Biochemist: The target is a plasmid stabilization protein from Hyphomicrobiales.

Target sequence: MPARVLFSGAARNDLNDIFDWIAAHAGPDRAIAYVRRIERQCLDLQSFPERGTRRDDVRPGLRTIGFERRVTIAFTVRDGAVVVLRILYAGRSLDQAFL

Starting binder: PKERFREILRPLEPIQKQLEAELSAAAVAVDEDDDDRLYELTPPDMILTDALFIVQFLIRRYREYLADDDDDDRRRRRRR

Co-folded model of the target and the binder:
């Protein structure tokens, strides 16, 4: 069975912030399309949860992947599930996100 | 057209509350400390999440419009 993909509350808030910014600048249709692509990328982690770059220097067990050169998806694997902890847009600091 | 806009947006608050309730009911407790809830990402939950984002965006714009009217009204009263 494929691993579950879970969002933290912080990751949901991050995604909402991305939606709000794009919706204000380019309209809600484009914002939803972009958010949907991010969500699909997160779901793809089910198949290969050990992909991405290890960032144990930031938090033990942390991994990151990039999406469209604008988004960093920060996640960990816990109890057979992928837990997306943060979704950082436009070069936001990974270190500050986990302080 | 302000009155029409308000009429279209008026039912959005109960829709937001219903969407929040449905997504919250699907939430999974993170651990025994219960500091963070985890929200499973499934295709049905993605649709509900997308809908919630749009509804929240529209409600915020409506509230900002009303707040601007309040600020203008306060400035007029002070100048009198």
């Amino acid at each position: 069975m494929p691993a579950r993909v879970l969002f933290s509350g912080a990751a949901r808030n991050d995604l909402n912030d991305i939606f709000d910014w794009i919706a204000a600048h380019a309209g809600p249709d484009r914002a939803i399309a972009y958010v949907r692509r991010i969500e699909r990328q997160c779901l793809d982690l089910q198949s290969f949860p050990e992909r991405g770059t290890r960032r144990d220097d930031v938090r033990p067990g942390l991994r990151t992947i990039g999406f469209e050169r604008r988004v960093t998806i920060a996640f960990t694997v816990r109890d057979g599930a992928v837990v997306v902890l943060r979704i950082l847009y436009a070069g936001r600091s990974l270190d500050q996100a986990f302080l | 057209p302000k009155e029409r806009f308000r009429e279209i947006l008026r039912p959005l608050e109960p829709i937001q509350k219903q969407l929040e309730a449905e997504l919250s009911a699907a939430a999974v407790a993170v651990d025994e400390d219960d500091d963070d809830r985890l929200y499973e990402l499934t295709p049905p939950d993605m649709i509900l999440t997308d809908a919630l984002f749009i509804v929240q965006f529209l409600i915020r714009r409506y509230r900002e419009y009303l707040a601007d009217d309040d600020d203008d009204d306060r400035r007029r009263r002070r100048r009198r």

Structural biologist: All the structures and binding effects here are predicted by computation, not measured.

Biochemist: How does Y39H/E40Q in the binder affect recognition of the target?

Structural biologist: Predicted recognition suffers. In the template, our best design so far, Y39 pairs its backbone with target F7 and packs against F7, S8 and R12, while E40 lies against target R4 and L6. The variant cannot be placed reliably, and neither swap can be singled out.

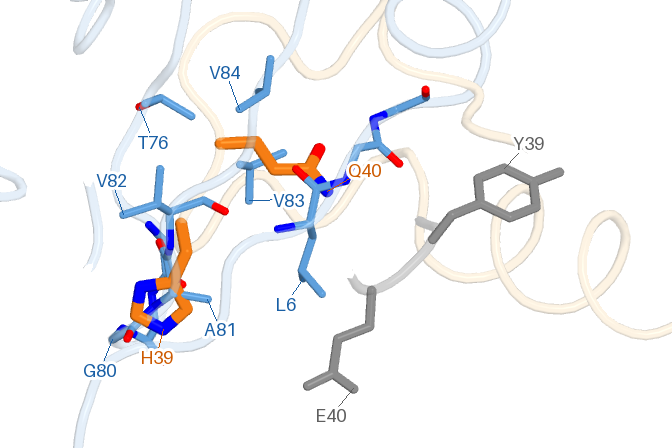
Y39H/E40Q overlaid on the earlier pose near target L6, F7 and S8, with old side chains gray, new ones orange and target residues blue. Dashes in these pictures mark polar contacts in a single prediction; some don't hold up in repeat predictions, and the text doesn't count them.

Biochemist: Is binding diminished with V30N?

Structural biologist: No, it is predicted to be about the same. Neither valine nor asparagine touches the target steadily from this strand position. We keep V30.

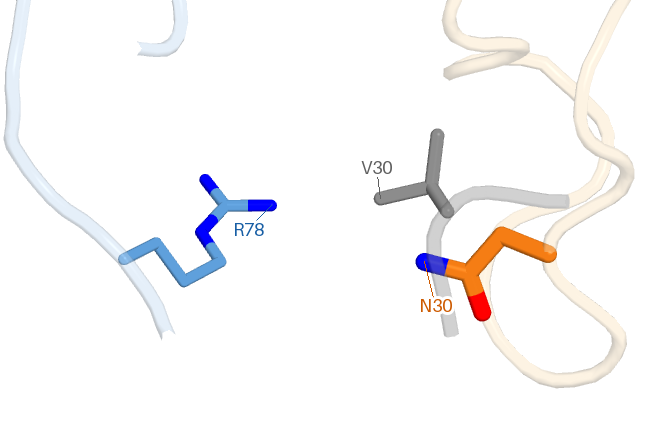
V30N beside target R78.

Biochemist: What does L52M/F57L do to affinity?

Structural biologist: It reduces predicted affinity and leaves the binding mode uncertain. On the binder's second helix, L52 only grazes target R12, whereas F57 rests on target F19 and A23. Losing that aromatic ring may matter more, but the swaps come together.

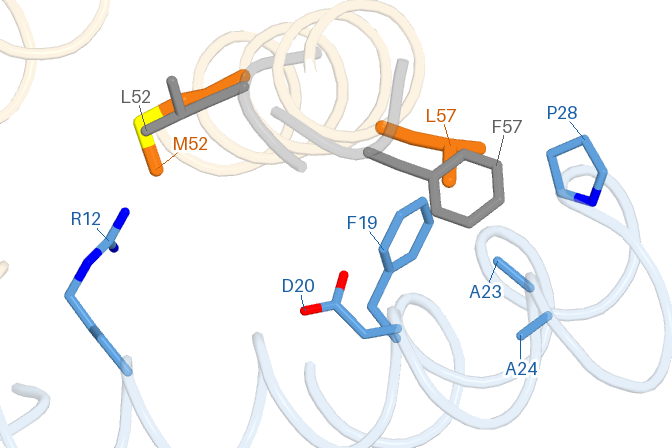
L52M/F57L with target R12, F19 and A23.

Biochemist: What is the effect of Y39Q on recognition?

Structural biologist: It suffers in the prediction, and no convincing pose emerges. Glutamine has the same backbone groups to offer target F7, so tyrosine's side chain probably contributes, by packing or by favoring a strand conformation.

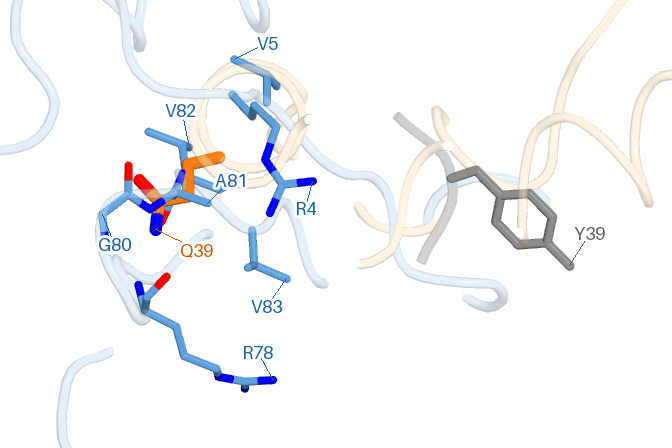
Y39Q overlaid on the earlier pose, with target R4, V5 and V83.

Biochemist: Does L41M/D50K weaken binding?

Structural biologist: Yes, in the model, with no dependable pose. L41, just past the second strand, bonds to the backbone of target V5 and packs against V5, F7, E39 and L43. Helix residue D50 forms a salt bridge with target R36, which lysine might repel, though either swap could be responsible.

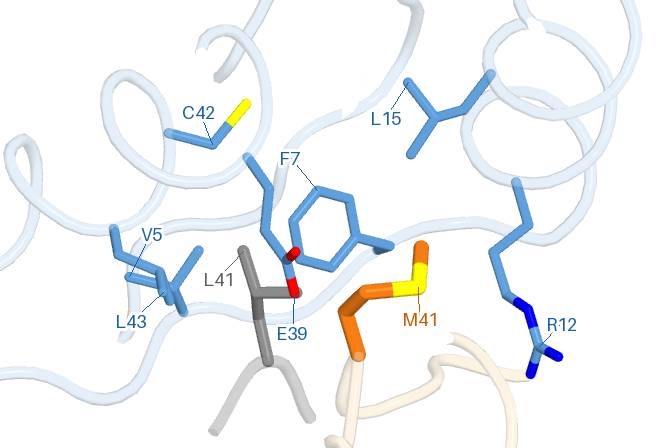
L41M with target V5, F7, E39 and L43.

Biochemist: Where does L41N/Q56R leave affinity?

Structural biologist: Lower, by prediction, and the placement is unreliable. Polar asparagine seems ill suited to L41's largely hydrophobic site, and arginine may not reproduce the hydrogen bond from helix residue Q56 to target N16. I cannot separate the two.

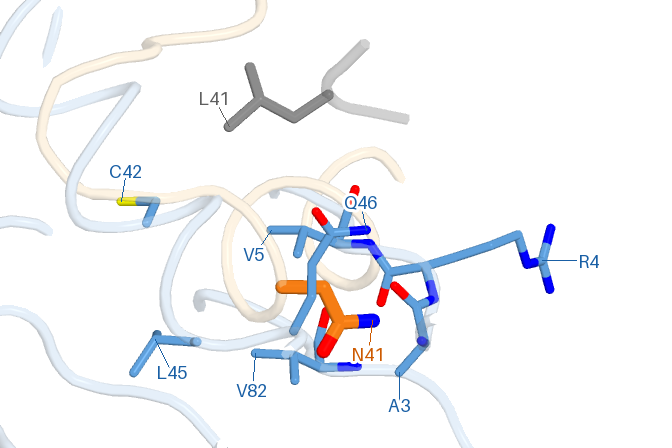
L41N overlaid on the earlier pose, with target R4, V5 and C42.

Biochemist: How does recognition respond to L23M/R37H?

Structural biologist: Predicted recognition suffers, without a trustworthy pose. L23, in the first helix, merely brushes target R12, and strand residue R37 brushes target F7, S8 and G9. Such light contacts don't explain the loss.

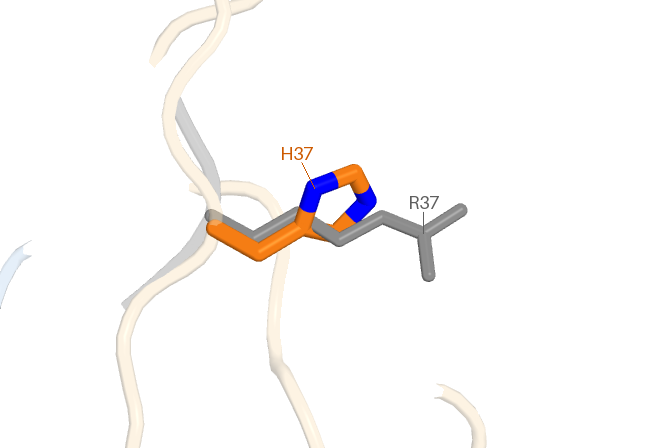
R37H, with no target residue close enough to draw.

Biochemist: Is binding diminished in the D34T variant?

Structural biologist: No, predicted binding is greatly enhanced, and this becomes the template. Loop residue D34 has no steady contact, and threonine only skims target R59. The gains lie elsewhere: binder D31 and D33 form salt bridges with target R78, and binder L23 makes a backbone hydrogen bond to target R12. Perhaps removing one charge from this very acidic loop lets it settle against the target.

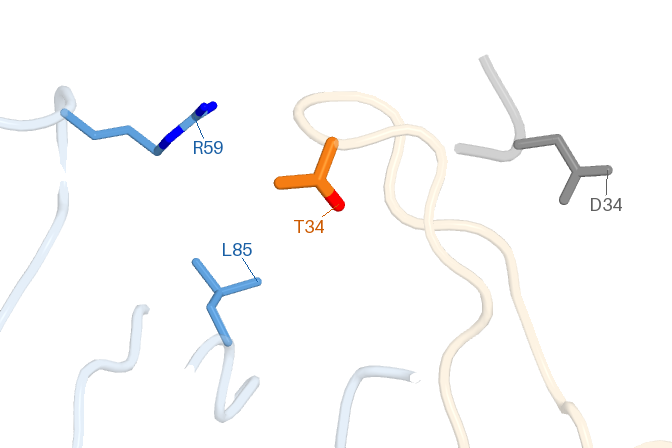
D34T near target R59 and L85, with the old binder overlaid on the new pose.

Biochemist: What does K2V/L38I do to affinity?

Structural biologist: It reduces the computed affinity. Position 2, in the first helix, has no steady contact either way. Strand residue L38 packs against target L6, S8 and V83, but isoleucine misses V83. Binder L23 and D45 also lose their hydrogen bond and salt bridge to target R12.

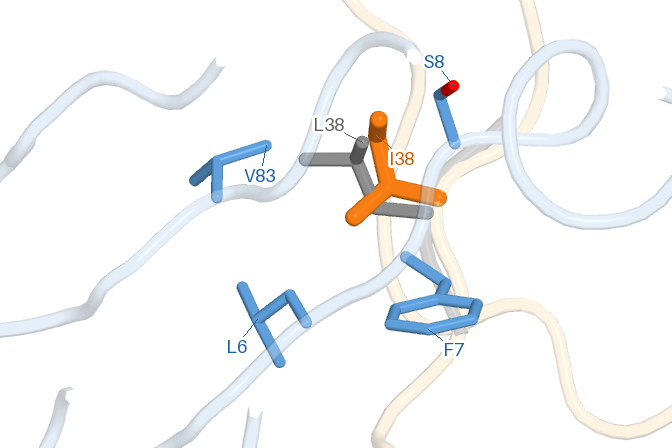
L38I with target L6, S8 and V83.

Biochemist: How does D36Q affect recognition?

Structural biologist: Predicted recognition looks essentially the same. D36, on the second strand, touches target S8 and G9 and hydrogen-bonds to the backbone of G9 and A10. Glutamine keeps the S8 contact and the A10 bond, which apparently suffices. D36 stays.

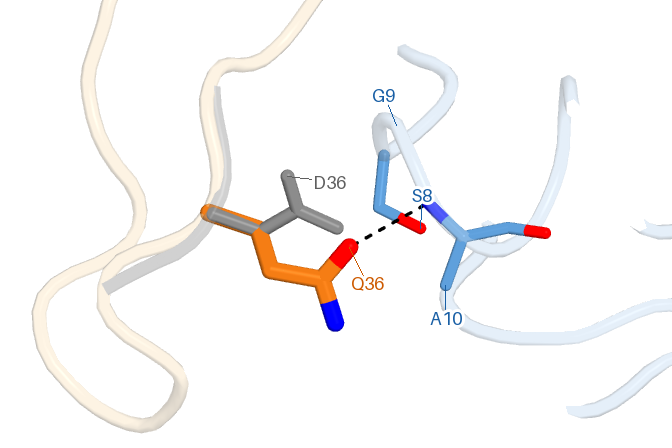
D36Q with target S8, G9 and A10.

Biochemist: Does L38I alone diminish binding?

Structural biologist: Yes, the prediction is weaker. Contact with target V83 again disappears, and binder D33 loses its salt bridge to target R78. Isoleucine branches closer to the backbone, so it probably fills this spot less well than leucine in this template.

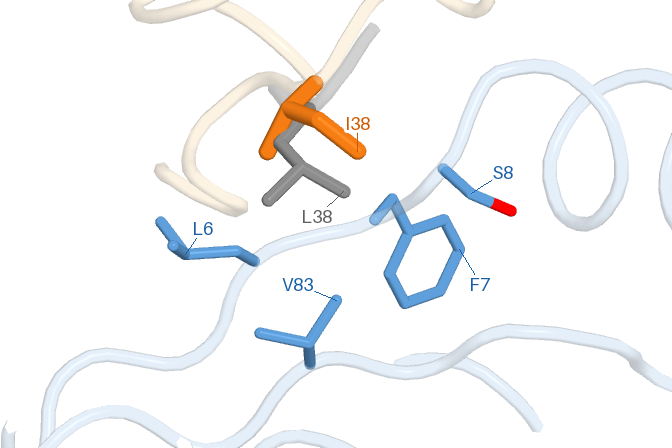
L38I with target L6, F7, S8 and V83.

Biochemist: What happens to affinity with D36Q/Y39H?

Structural biologist: Modelled affinity falls. Q36 bonds to the backbone of target G9 and A10, while H39 keeps the pairing with target F7 and adds a hydrogen bond to R12. Binder L23, however, loses its own bond to R12. Since D36Q alone is neutral, suspicion falls on histidine, despite its extra bond.

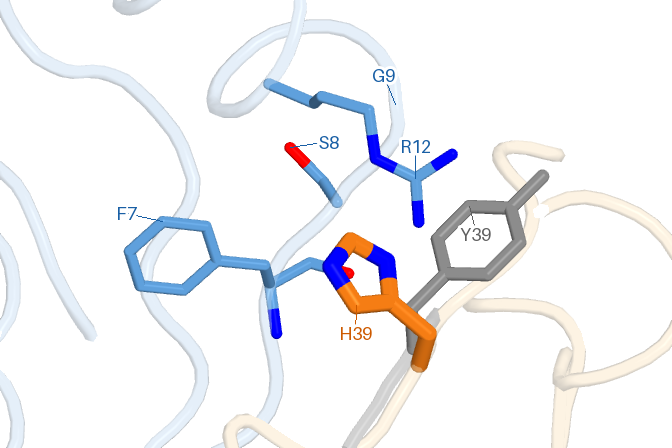
Y39H with target F7, S8 and R12.

Biochemist: What is the effect of D33Y/Q56Y on recognition?

Structural biologist: Predicted recognition suffers badly, and the binder has no clear placement. D33 supplies a salt bridge to target R78, and Q56 a hydrogen bond to target N16. Bulky, uncharged tyrosines may disrupt both, in unknown proportions.

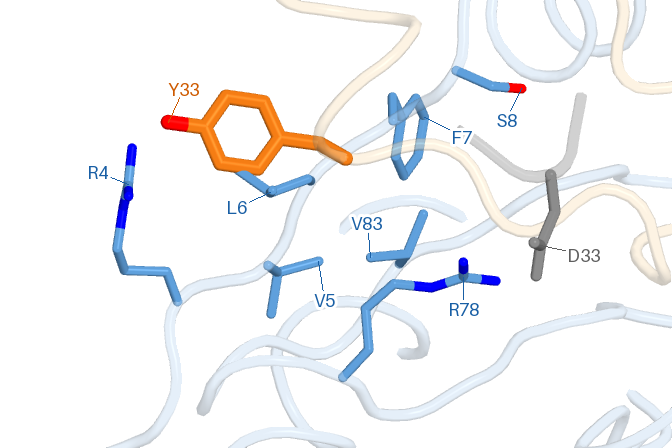
D33Y overlaid on the earlier pose, with target L6, R78 and V83.

Biochemist: Is binding diminished with M46A?

Structural biologist: Yes, according to the model. M46 reaches from the second helix to target E39 and L43, and alanine makes no steady contact. Binder L41 also loses its packing and backbone bond with target V5, and binder L23 its bond to target R12. Binder F57 gains target A24, but methionine's length seems to help anchor the end of the strand.

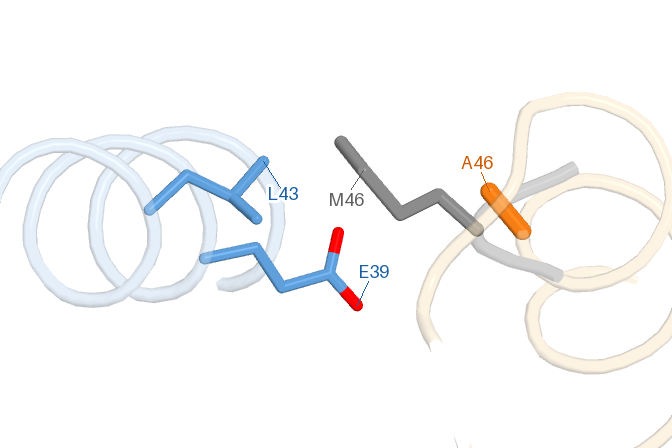
M46A with target E39 and L43.

Biochemist: What does D31Y do to affinity?

Structural biologist: It sharply reduces predicted affinity and leaves the pose in doubt. Tyrosine cannot make the salt bridge from this first-strand position to target R78. As a lone swap, it suggests that a small acidic side chain matters here.

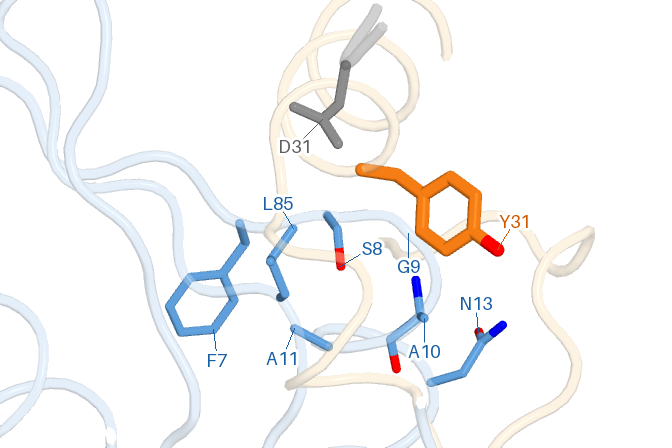
D31Y overlaid on the earlier pose, with target F7, S8 and L85.

Biochemist: How does recognition fare with T34Y/F53V?

Structural biologist: Much worse, in the prediction. Y34 gains packing against target R59, L85 and F98. On the second helix, F53 covers target L15, N16 and F19, while valine misses L15, and binder D45 loses its salt bridge to target R12. Shrinking the phenylalanine is a plausible cause, but tyrosine could also upset the loop.

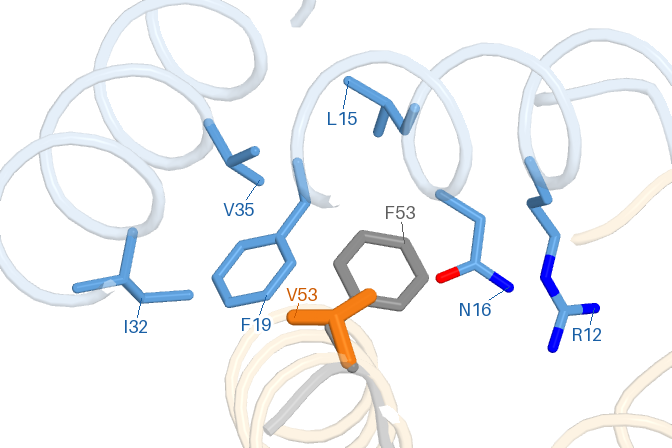
F53V with target L15, N16 and F19.

Biochemist: Does D45F/D50H diminish binding?

Structural biologist: No, predicted binding is enhanced, and this is the new template. Both sit on the second helix. F45 trades a salt bridge with target R12 for packing against it. D50 pairs with target R36 but lies near the like-charged E39, whereas H50 hydrogen-bonds to E39 and packs against I32, R36 and E39. Relieving that repulsion may help, though neither swap is tested alone. The gain comes even as binder L23 and Y39 lose their contacts with target R12, and binder L38 loses target V83.

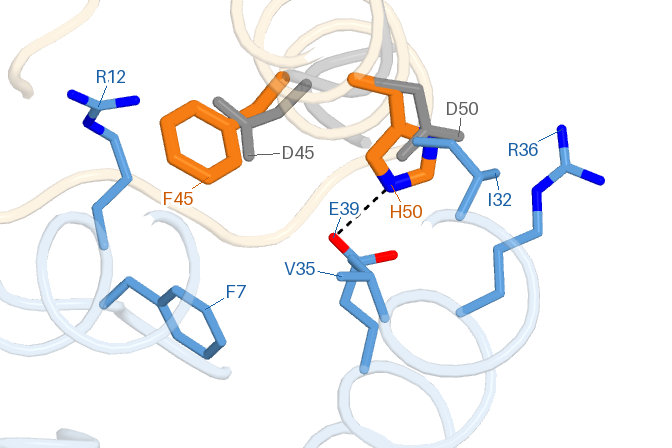
D45F/D50H with target R12, I32, R36 and E39.

Biochemist: Where does D31W/Y39E leave affinity?

Structural biologist: Far lower, as computed, with no credible pose. Tryptophan removes the acid that pairs with target R78, and glutamate replaces the tyrosine on the strand bonded to target F7. Both positions have already proved sensitive to single swaps, so either could contribute.

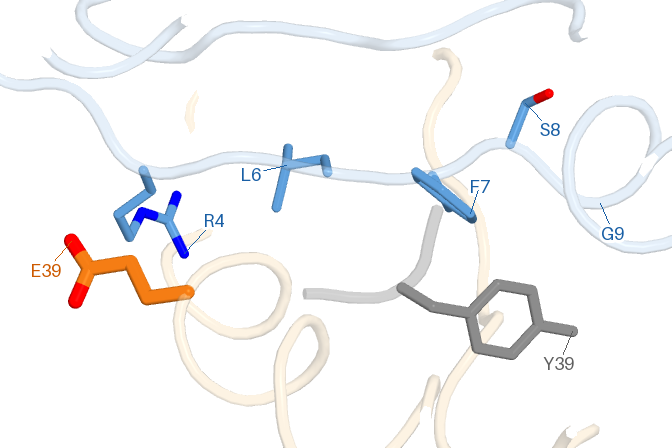
Y39E overlaid on the earlier pose, with target L6, F7 and S8.

Biochemist: How does L38I/F57W affect recognition?

Structural biologist: Predicted recognition is essentially unchanged, so the template stays. I38 touches target L6 and S8, and W57 touches target F19, A23 and P28, just as their predecessors do. Binder F45 gains packing on target F7 and binder T49 a hydrogen bond to target R12, while the links from binder D33 and Q56 to target R78 and N16 disappear. Isoleucine may cost less now that leucine also misses target V83, or tryptophan may compensate.

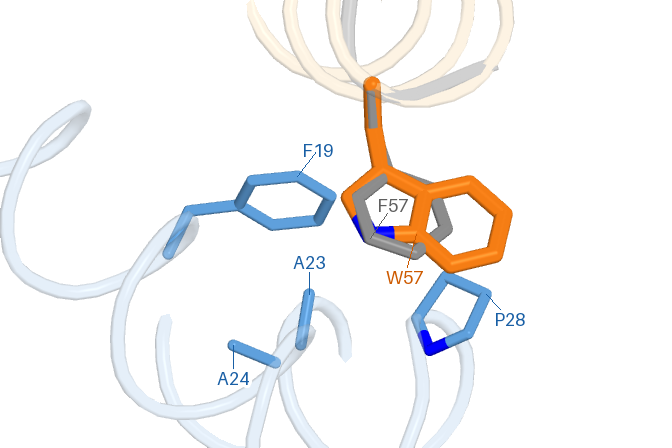
F57W with target F19, A23 and P28.

Biochemist: Which design comes out best overall?

Structural biologist: The one carrying D34T/D45F/D50H, predicted to bind far better than the start, with a confidently modelled interface.

Final binder: PKERFREILRPLEPIQKQLEAELSAAAVAVDEDTDDRLYELTPPFMILTHALFIVQFLIRRYREYLADDDDDDRRRRRRR

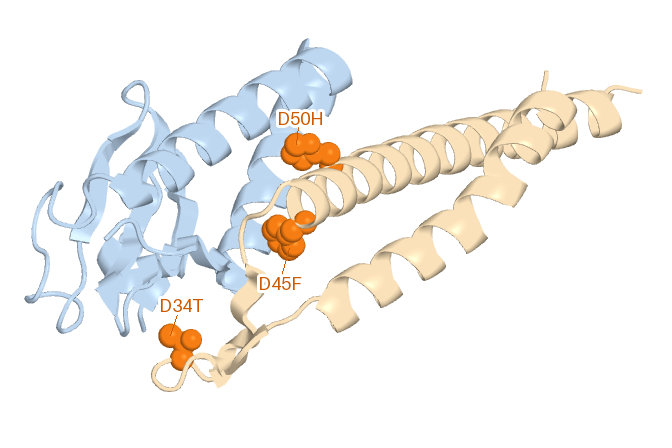
The final complex, with the target pale blue, the binder pale orange and side chains that differ from the start as orange spheres.

Biochemist: So what does this target want from a binder?

Structural biologist: The predictions favor a strand, a helix and an acidic patch working together. The strand pairs the backbones of binder R37, Y39 and L41 with target G9, F7 and V5. Tyrosine is preferred at 39, with leucine the safer choice at 38 and 41, while E40 forms a salt bridge with target R4. The acids at binder 31 and 33 engage target R78, and position 34 does better with small, neutral threonine than with aspartate.

On the helix, the models favor hydrophobic F53, I54 and F57 around target F19, a long side chain at 46, and the combination of F45 against target R12 with H50 beside target E39. Binder Q56 and R60 add polar links to target N16 and D20.

The predictions argue against aromatics at 31, histidine, glutamine or glutamate at 39, and alanine at 46. Shrinking F53 or F57 and replacing D33 or Q56 also look risky, although those swaps appear only in pairs.